Designing a minibinder against a FabA-like protein from Paenibacillus

The target is a FabA-like domain protein from Paenibacillus, and the binder is a 63-residue design with two helices joined by a loop.

Target sequence: MLLRLGGMHDSKMIEIRERSALVNMLPHQPPFRFVDHVTDYAAGKELKASFYPEPLREVLGDQQHPPASVLIEGLAQTAVIFVQLETDPLQPHEIPLLGKVEASIDGRVDWNAVISYKVTPIRLGRSQAALHGEVWANGERAICATLYVAISGREEKGVIA

Starting binder: MSAEEIMKEIKKKLIEYLKQIMSRYPGLKDIDIKEELFSVIEKLFRYMERMMEEIMRRVRRRQ

Computed backbone of the complex, before any changes:
Amino acid sequence: MLLRLGGMHDSKMIEIRERSALVNMLPHQPPFRFVDHVTDYAAGKELKASFYPEPLREVLGDQQHPPASVLIEGLAQTAVIFVQLETDPLQPHEIPLLGKVEASIDGRVDWNAVISYKVTPIRLGRSQAALHGEVWANGERAICATLYVAISGREEKGVIA
Amino acid sequence: MSAEEIMKEIKKKLIEYLKQIMSRYPGLKDIDIKEELFSVIEKLFRYMERMMEEIMRRVRRRQ
């Protein structure tokens, strides 16, 4: 059922461009970026992304597992990408802030596993959002969280007197 | 400008960048998660600092 031979070529180029463009929407730079690329986006519904943590192991020492705080931050970075796709890209003066996290840590992930992030909206505004997030590895959910994200410096829509 | 003066300026800019990163978590109230994340960020920052010092050391020796 692949009647679109040009579609296969176009799909590969679109996937490469989307991955590069989407993570670059973050102000976070390596080595402080904990998401490698977006894997799926459904407008209004969800964003999925991936992260390979093994390179961080060399810097973070002999821990048996990636720290949960890194995975929660990577989930929050994924959420910031989602907010921008649903609203507007960040302007240079706008700063994403992580205001609150309510997380349940149900398991550990291995350093050599590919991490999958999934975020879905609870409430979305231009400058504030609440999102449900999940961290998955090897088919199992390791973290489940509610994330409260704000964008400092973003224009508020109000009544002009 | 000497290599030492250049490195001192670079370290000042890295410290300012670290402060900006830390300011992005104003409402994070789970102390254990916040402290763990800040420890990770500091380790990454120190790694970058060591890499920059090694690069400058190699540049200076080749002059």

The site spans a target loop carrying Pro31, Phe32 and Phe34, helical stretches carrying Val59, Leu60, Ser69 and Glu73, and strand residues from Ile95 to Val101. All structures and outcomes here are computed, and none comes from an assay. Each mutant is built from and compared with the current lead, which is initially the starting binder.

The E36A mutant is predicted to bind far more weakly than the current lead. Glu36, on the binder's second helix, lies against target Pro67 and hydrogen-bonds to Ser69 and its backbone. The mutant has no reliable modelled placement, but alanine cannot make those side-chain bonds, which likely explains the loss.

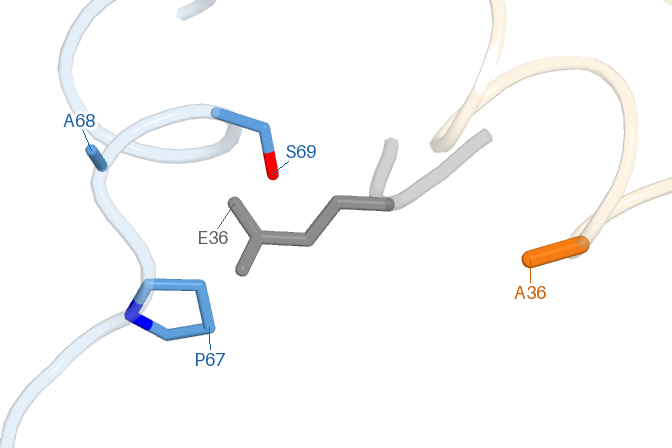
E36A near target Pro67, Ala68 and Ser69, overlaid on the earlier pose, with the old side chain gray, the new one orange and target residues blue. Throughout, dashed lines are the polar contacts of just the one model drawn; some don't hold up in repeat predictions, and the text doesn't count them.

Let's talk about Y25Q/E36Q/L37E, which badly hurts predicted binding. In the lead, Tyr25 on the binder's first helix hydrogen-bonds to target Glu73, and binder Leu37 touches that same residue. The mutant's position is uncertain. Putting an acid near target Glu73 may be costly, but so may changing binder Glu36.

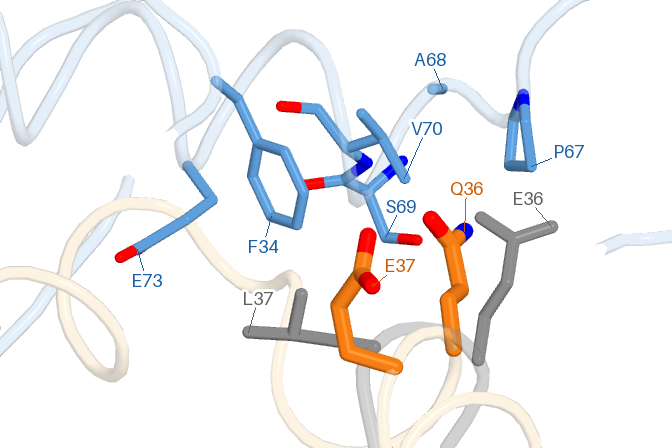
L37E and E36Q overlaid on the earlier pose, near target Pro67, Ser69 and Glu73.

Y17H/L37A/K43Q probably leaves the binder holding the target much less tightly. The original side chains meet target Phe32, Ser69 and Leu60, respectively. All three replacements offer less nonpolar surface, a plausible cause, though there is no dependable structure to check.

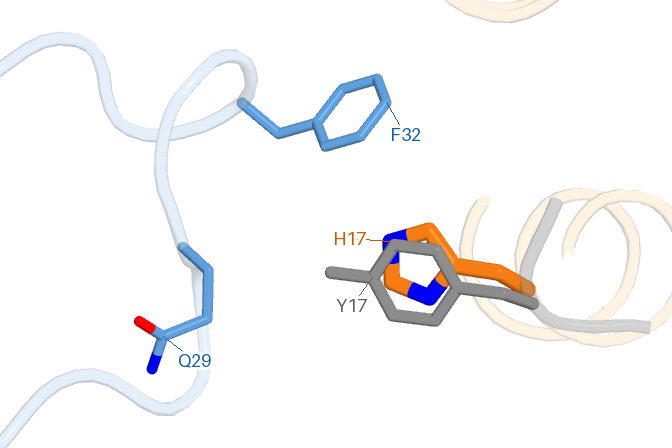
Y17H overlaid on the earlier pose, near target Gln29 and Phe32.

Per the model, binding falls sharply after L44Q. Leu44, on the binder's second helix, sits among target Pro31, Phe32, Phe34 and Val59. The mutant finds no clear placement, presumably because this greasy pocket offers little to a polar amide.

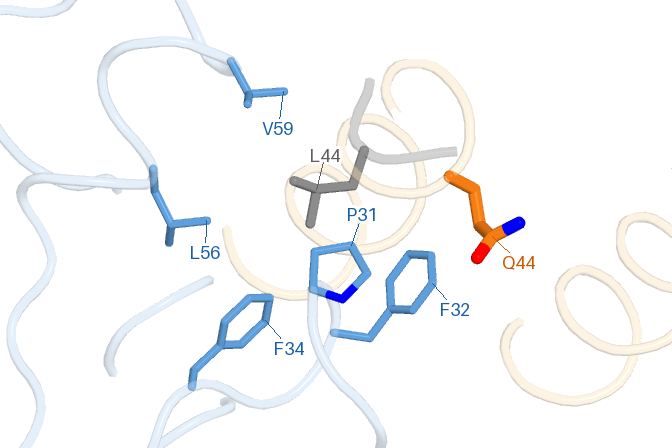
L44Q overlaid on the earlier pose, among target Pro31, Phe32, Phe34 and Val59.

The R24H/I33L/V40A/L44I mutant and the current lead are predicted to bind about equally, so the lead stays. Binder Ile44 keeps the pocket contacts and adds target Leu56, while binder Leu33 adds target Ile72. Meanwhile, binder Ala40 only grazes target Leu60 and Val70, and binder His24 loses target Leu97 but keeps the backbone bond to Leu98. Gains and losses may cancel.

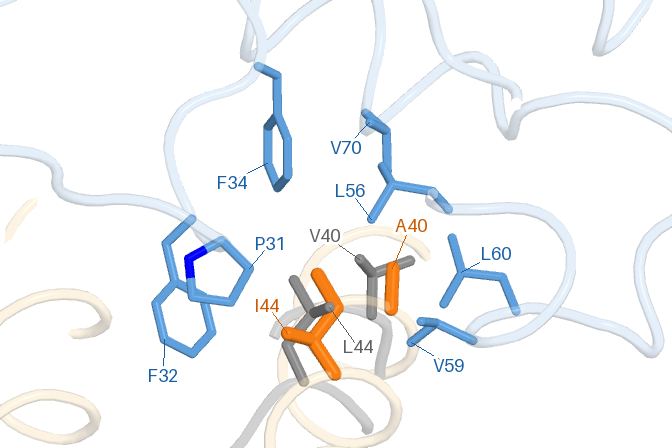
L44I and V40A near target Phe32, Leu56, Val59, Leu60 and Val70.

Now take Y25F/L37D/Y47V, which greatly harms predicted binding. It removes the binder hydroxyl that bonds to target Glu73, puts an acid near that glutamate, and shrinks the side chain covering target Val59. With no trustworthy pose, these effects cannot be separated.

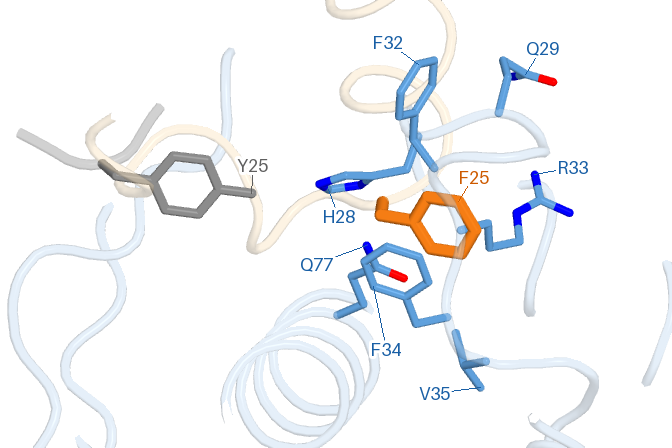
Y25F overlaid on the earlier pose, with target His28, Phe32, Phe34 and Gln77.

R24F/L37I/L44V/F45Y likely leaves binding about as tight as before, and is not kept. Binder Phe24 trades target Leu97 for Pro27, His28 and Pro96. Binder Ile37 loosens its hold on target Ser69, and binder Val44 retains only target Pro31 and Val59. Binder position 45 hardly participates either way. The ring's new contacts may offset the thinner packing elsewhere.

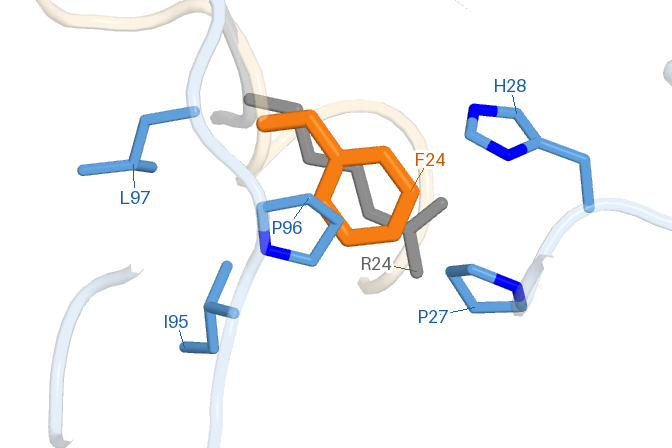
R24F near target Pro27, His28, Ile95, Pro96 and Leu97.

Modelled binding drops steeply after L44Y. Binder Leu44 fits between the target's Phe32 loop and Val59, whereas the tyrosine mutant cannot be placed with confidence. The ring may be too bulky, or its hydroxyl hard to bury.

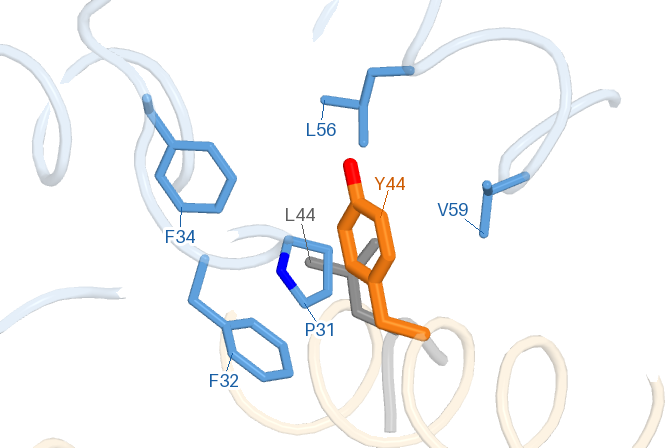
L44Y among target Pro31, Phe32, Phe34, Leu56 and Val59.

The R24K mutant is predicted to bind more weakly than the current lead. Binder Arg24 rests against target Ile95 and Leu97, and the lysine mutant's pose is uncertain. Lysine keeps the charge, while histidine and phenylalanine were tolerated in combinations. Perhaps a flat group helps in this arrangement, but the contacts don't settle it.

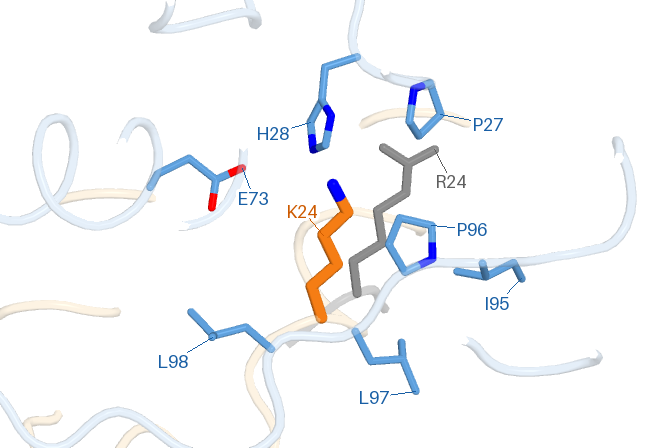
R24K near target Ile95, Pro96, Leu97 and Leu98.

Consider Y25A/L28Y/E36L/F45G, which severely hurts predicted binding. It strips the binder side chains that hydrogen-bond to target Glu73 and Ser69, enlarges the loop residue beside target Val101, and puts flexible glycine in a helix. No convincing complex emerges, though losing binder Glu36 was already costly alone.

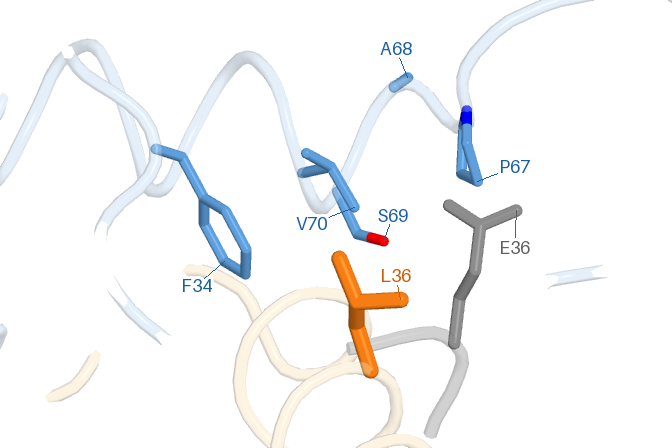
E36L overlaid on the earlier pose, near target Pro67, Ala68 and Ser69.

L44F probably leaves the binder gripping far less tightly. Again, leucine's fit against target Pro31, Phe32, Phe34 and Val59 gives way to an unreliable pose. Phenylalanine has no hydroxyl, so size or shape is the likelier problem for both rings at binder position 44.

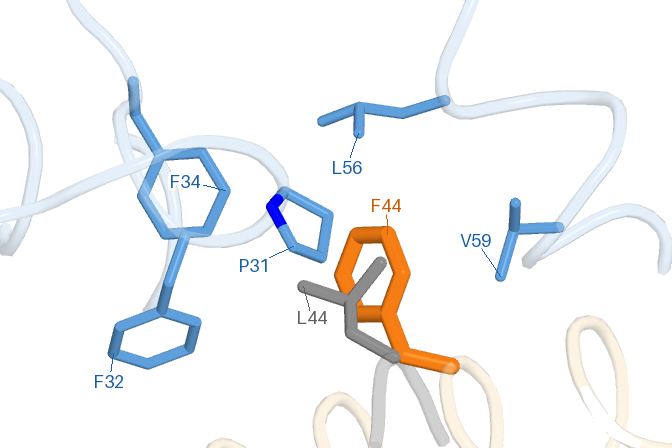
L44F among target Pro31, Phe32, Phe34, Leu56 and Val59.

According to the model, binding goes down after Y47L. Tyr47, on the binder's second helix, covers target Val59. The mutant has no firm placement, but the result suggests that the ring's breadth or its hydroxyl supplies something leucine lacks.

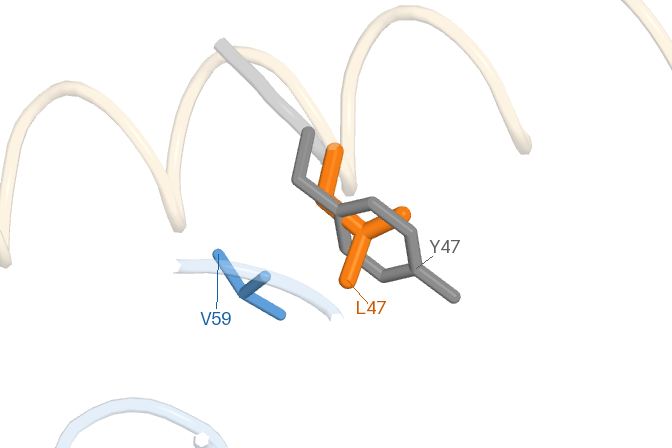
Y47L beside target Val59.

The R24T/Y25I/I33L/L44I mutant is predicted to bind more tightly, and it becomes the current lead. Binder position 24 leaves target Ile95 and Leu97 for Ile72, Glu73 and Val101, and the new threonine hydrogen-bonds to Glu73. It seems to take over from binder Tyr25, whose replacement makes no lasting contact. Binder Leu33 reaches target Ile105, and binder Ile44 keeps the pocket filled. Those last two substitutions appeared earlier in a neutral mutant, so the changes at 24 and 25 may matter, but none is tested alone.

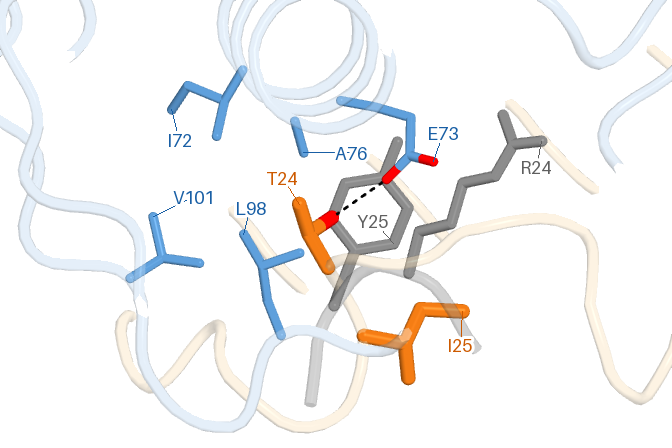
R24T and Y25I near target Ile72, Glu73, Leu98 and Val101, with the old binder overlaid on the new pose.

Let's look at L28F/K29G/F45Y, which helps predicted binding and is carried forward. In the binder's loop, Leu28 touched only target Val101, while Phe28 also reaches Ile72 and Leu98. Binder Gly29, like the lysine before it, merely brushes the target, and binder Tyr45 eases away from target Phe32. Binder Leu14 also picks up target Pro31 and Phe32. Better nonpolar coverage is a plausible cause, with glycine perhaps letting the loop adjust, though the credit cannot be divided.

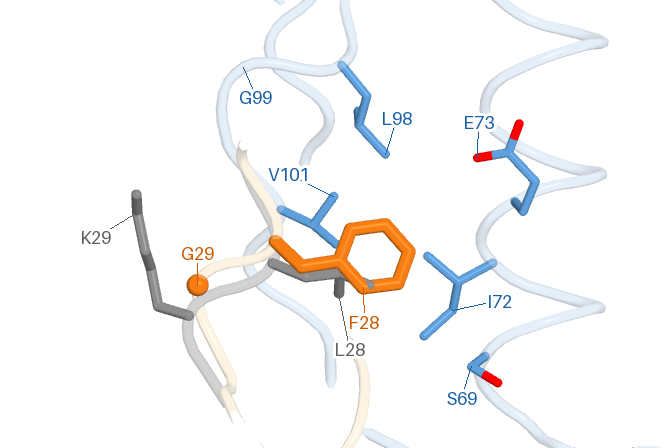
L28F and K29G near target Ile72, Leu98, Gly99 and Val101.

L14W/I25L/I44A/Y47Q probably leaves binding much weaker. In the lead, binder Leu14 and Ile44 both meet target Pro31 and Phe32, and binder Tyr47 covers target Val59 and bonds to Glu58. Binder Ile25 contributes little. The mutant has no secure pose, but alanine would underfill the pocket, tryptophan may crowd it, and glutamine removes a useful ring.

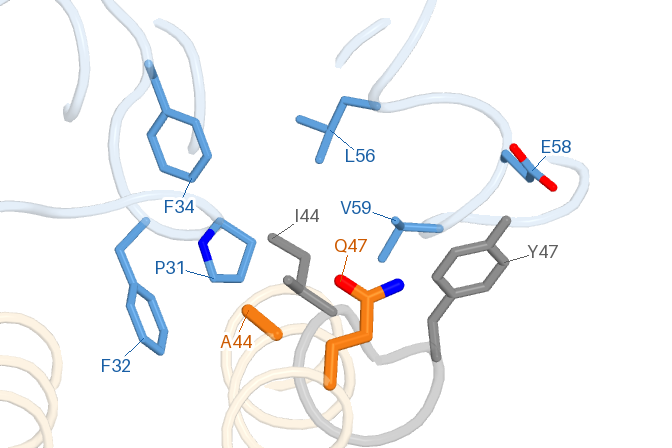
I44A and Y47Q near target Phe32, Phe34, Glu58 and Val59.

Per the model, binding declines steeply after Y17H/I21Y/T24F/G27W. Binder positions 17 and 21 both lose target Phe32. Binder Thr24 and Gly27 make backbone hydrogen bonds to target Leu98 in this model of the lead, and their replacements make neither. Three larger rings may simply push the first helix out of place.

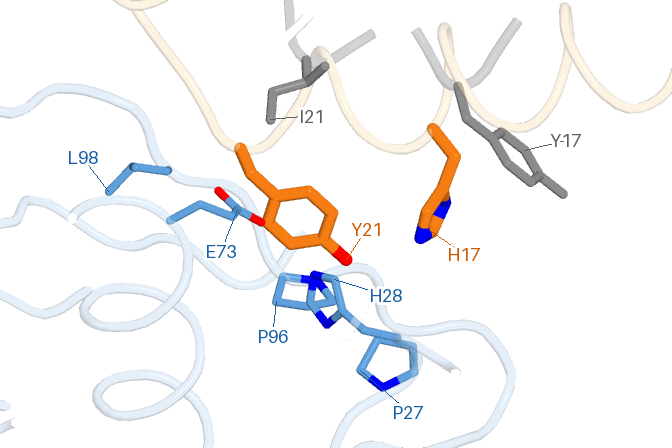
I21Y and Y17H with target Pro27, His28 and Glu73, the old binder overlaid on the new pose.

The S23R mutant is predicted to bind more tightly and becomes the current lead. Serine, on the binder's first helix, scarcely reaches target Ile95 and Leu97, whereas arginine lies against both, as binder Arg24 originally did. Its long side chain probably helps by covering this nonpolar strand surface again. Binder Thr24 shifts too, giving up its backbone bond to target Leu98 while settling against Leu98 and Glu73.

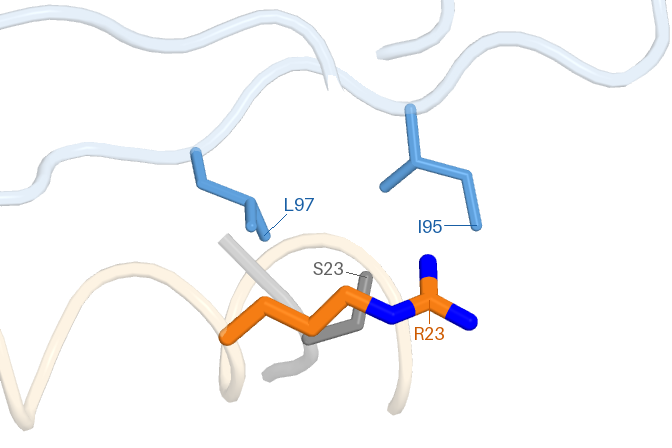
S23R beside target Ile95 and Leu97.

Then there is I41Y, which hurts predicted binding. Ile41, on the binder's second helix, only skims target Phe32, while tyrosine contacts both Phe32 and Phe34. However, binder Leu14 loses target Pro31, and binder Gln20 loses target Pro27 and His28, although binder Tyr17 gains hydrogen bonds to that loop. The ring may disturb the first helix at a cost greater than its local gain.

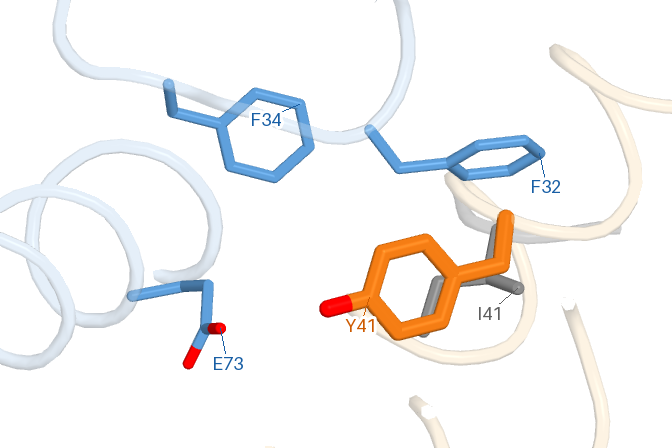
I41Y near target Phe32, Phe34 and Glu73.

The best design overall carries S23R/R24T/Y25I/L28F/K29G/I33L/L44I/F45Y. It has a confidently modelled interface and is predicted to bind far better than the starting binder.

Final binder: MSAEEIMKEIKKKLIEYLKQIMRTIPGFGDIDLKEELFSVIEKIYRYMERMMEEIMRRVRRRQ

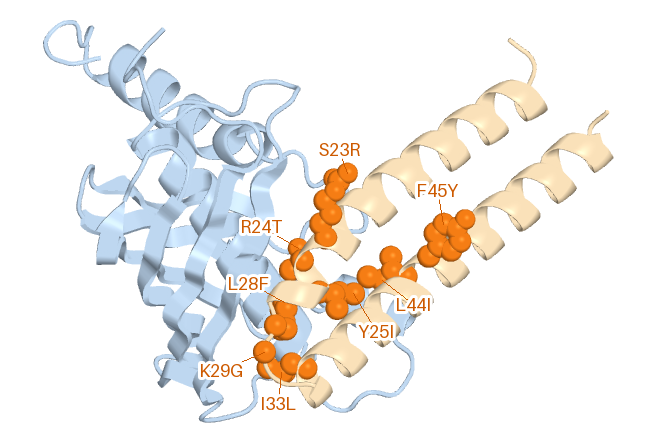
The whole final complex, with the target pale blue, the binder pale orange and side chains that differ from the start shown as orange spheres.

The predictions favor a medium-sized aliphatic side chain, leucine or isoleucine, at binder position 44, in the pocket around target Pro31, Phe32, Phe34 and Val59. Binder Leu14, Tyr17, Leu18 and Ile21 add cover for target Phe32, and tyrosine is preferred to leucine at binder position 47, over target Val59. The predictions also favor keeping binder Glu36 for its hydrogen bonds to target Ser69.

Along the target's strands, they favor a long side chain such as binder Arg23 across Ile95 and Leu97. Binder Thr24 beside target Glu73, and binder Phe28 and Leu33 around target Ile72, suit the final model, though each arrived with other substitutions.

They disfavor glutamine or aromatic rings at binder position 44, alanine at 36 and tyrosine at 41. Acids at binder position 37 and several bulky additions to the first helix also look risky, although that evidence comes only from combined substitutions.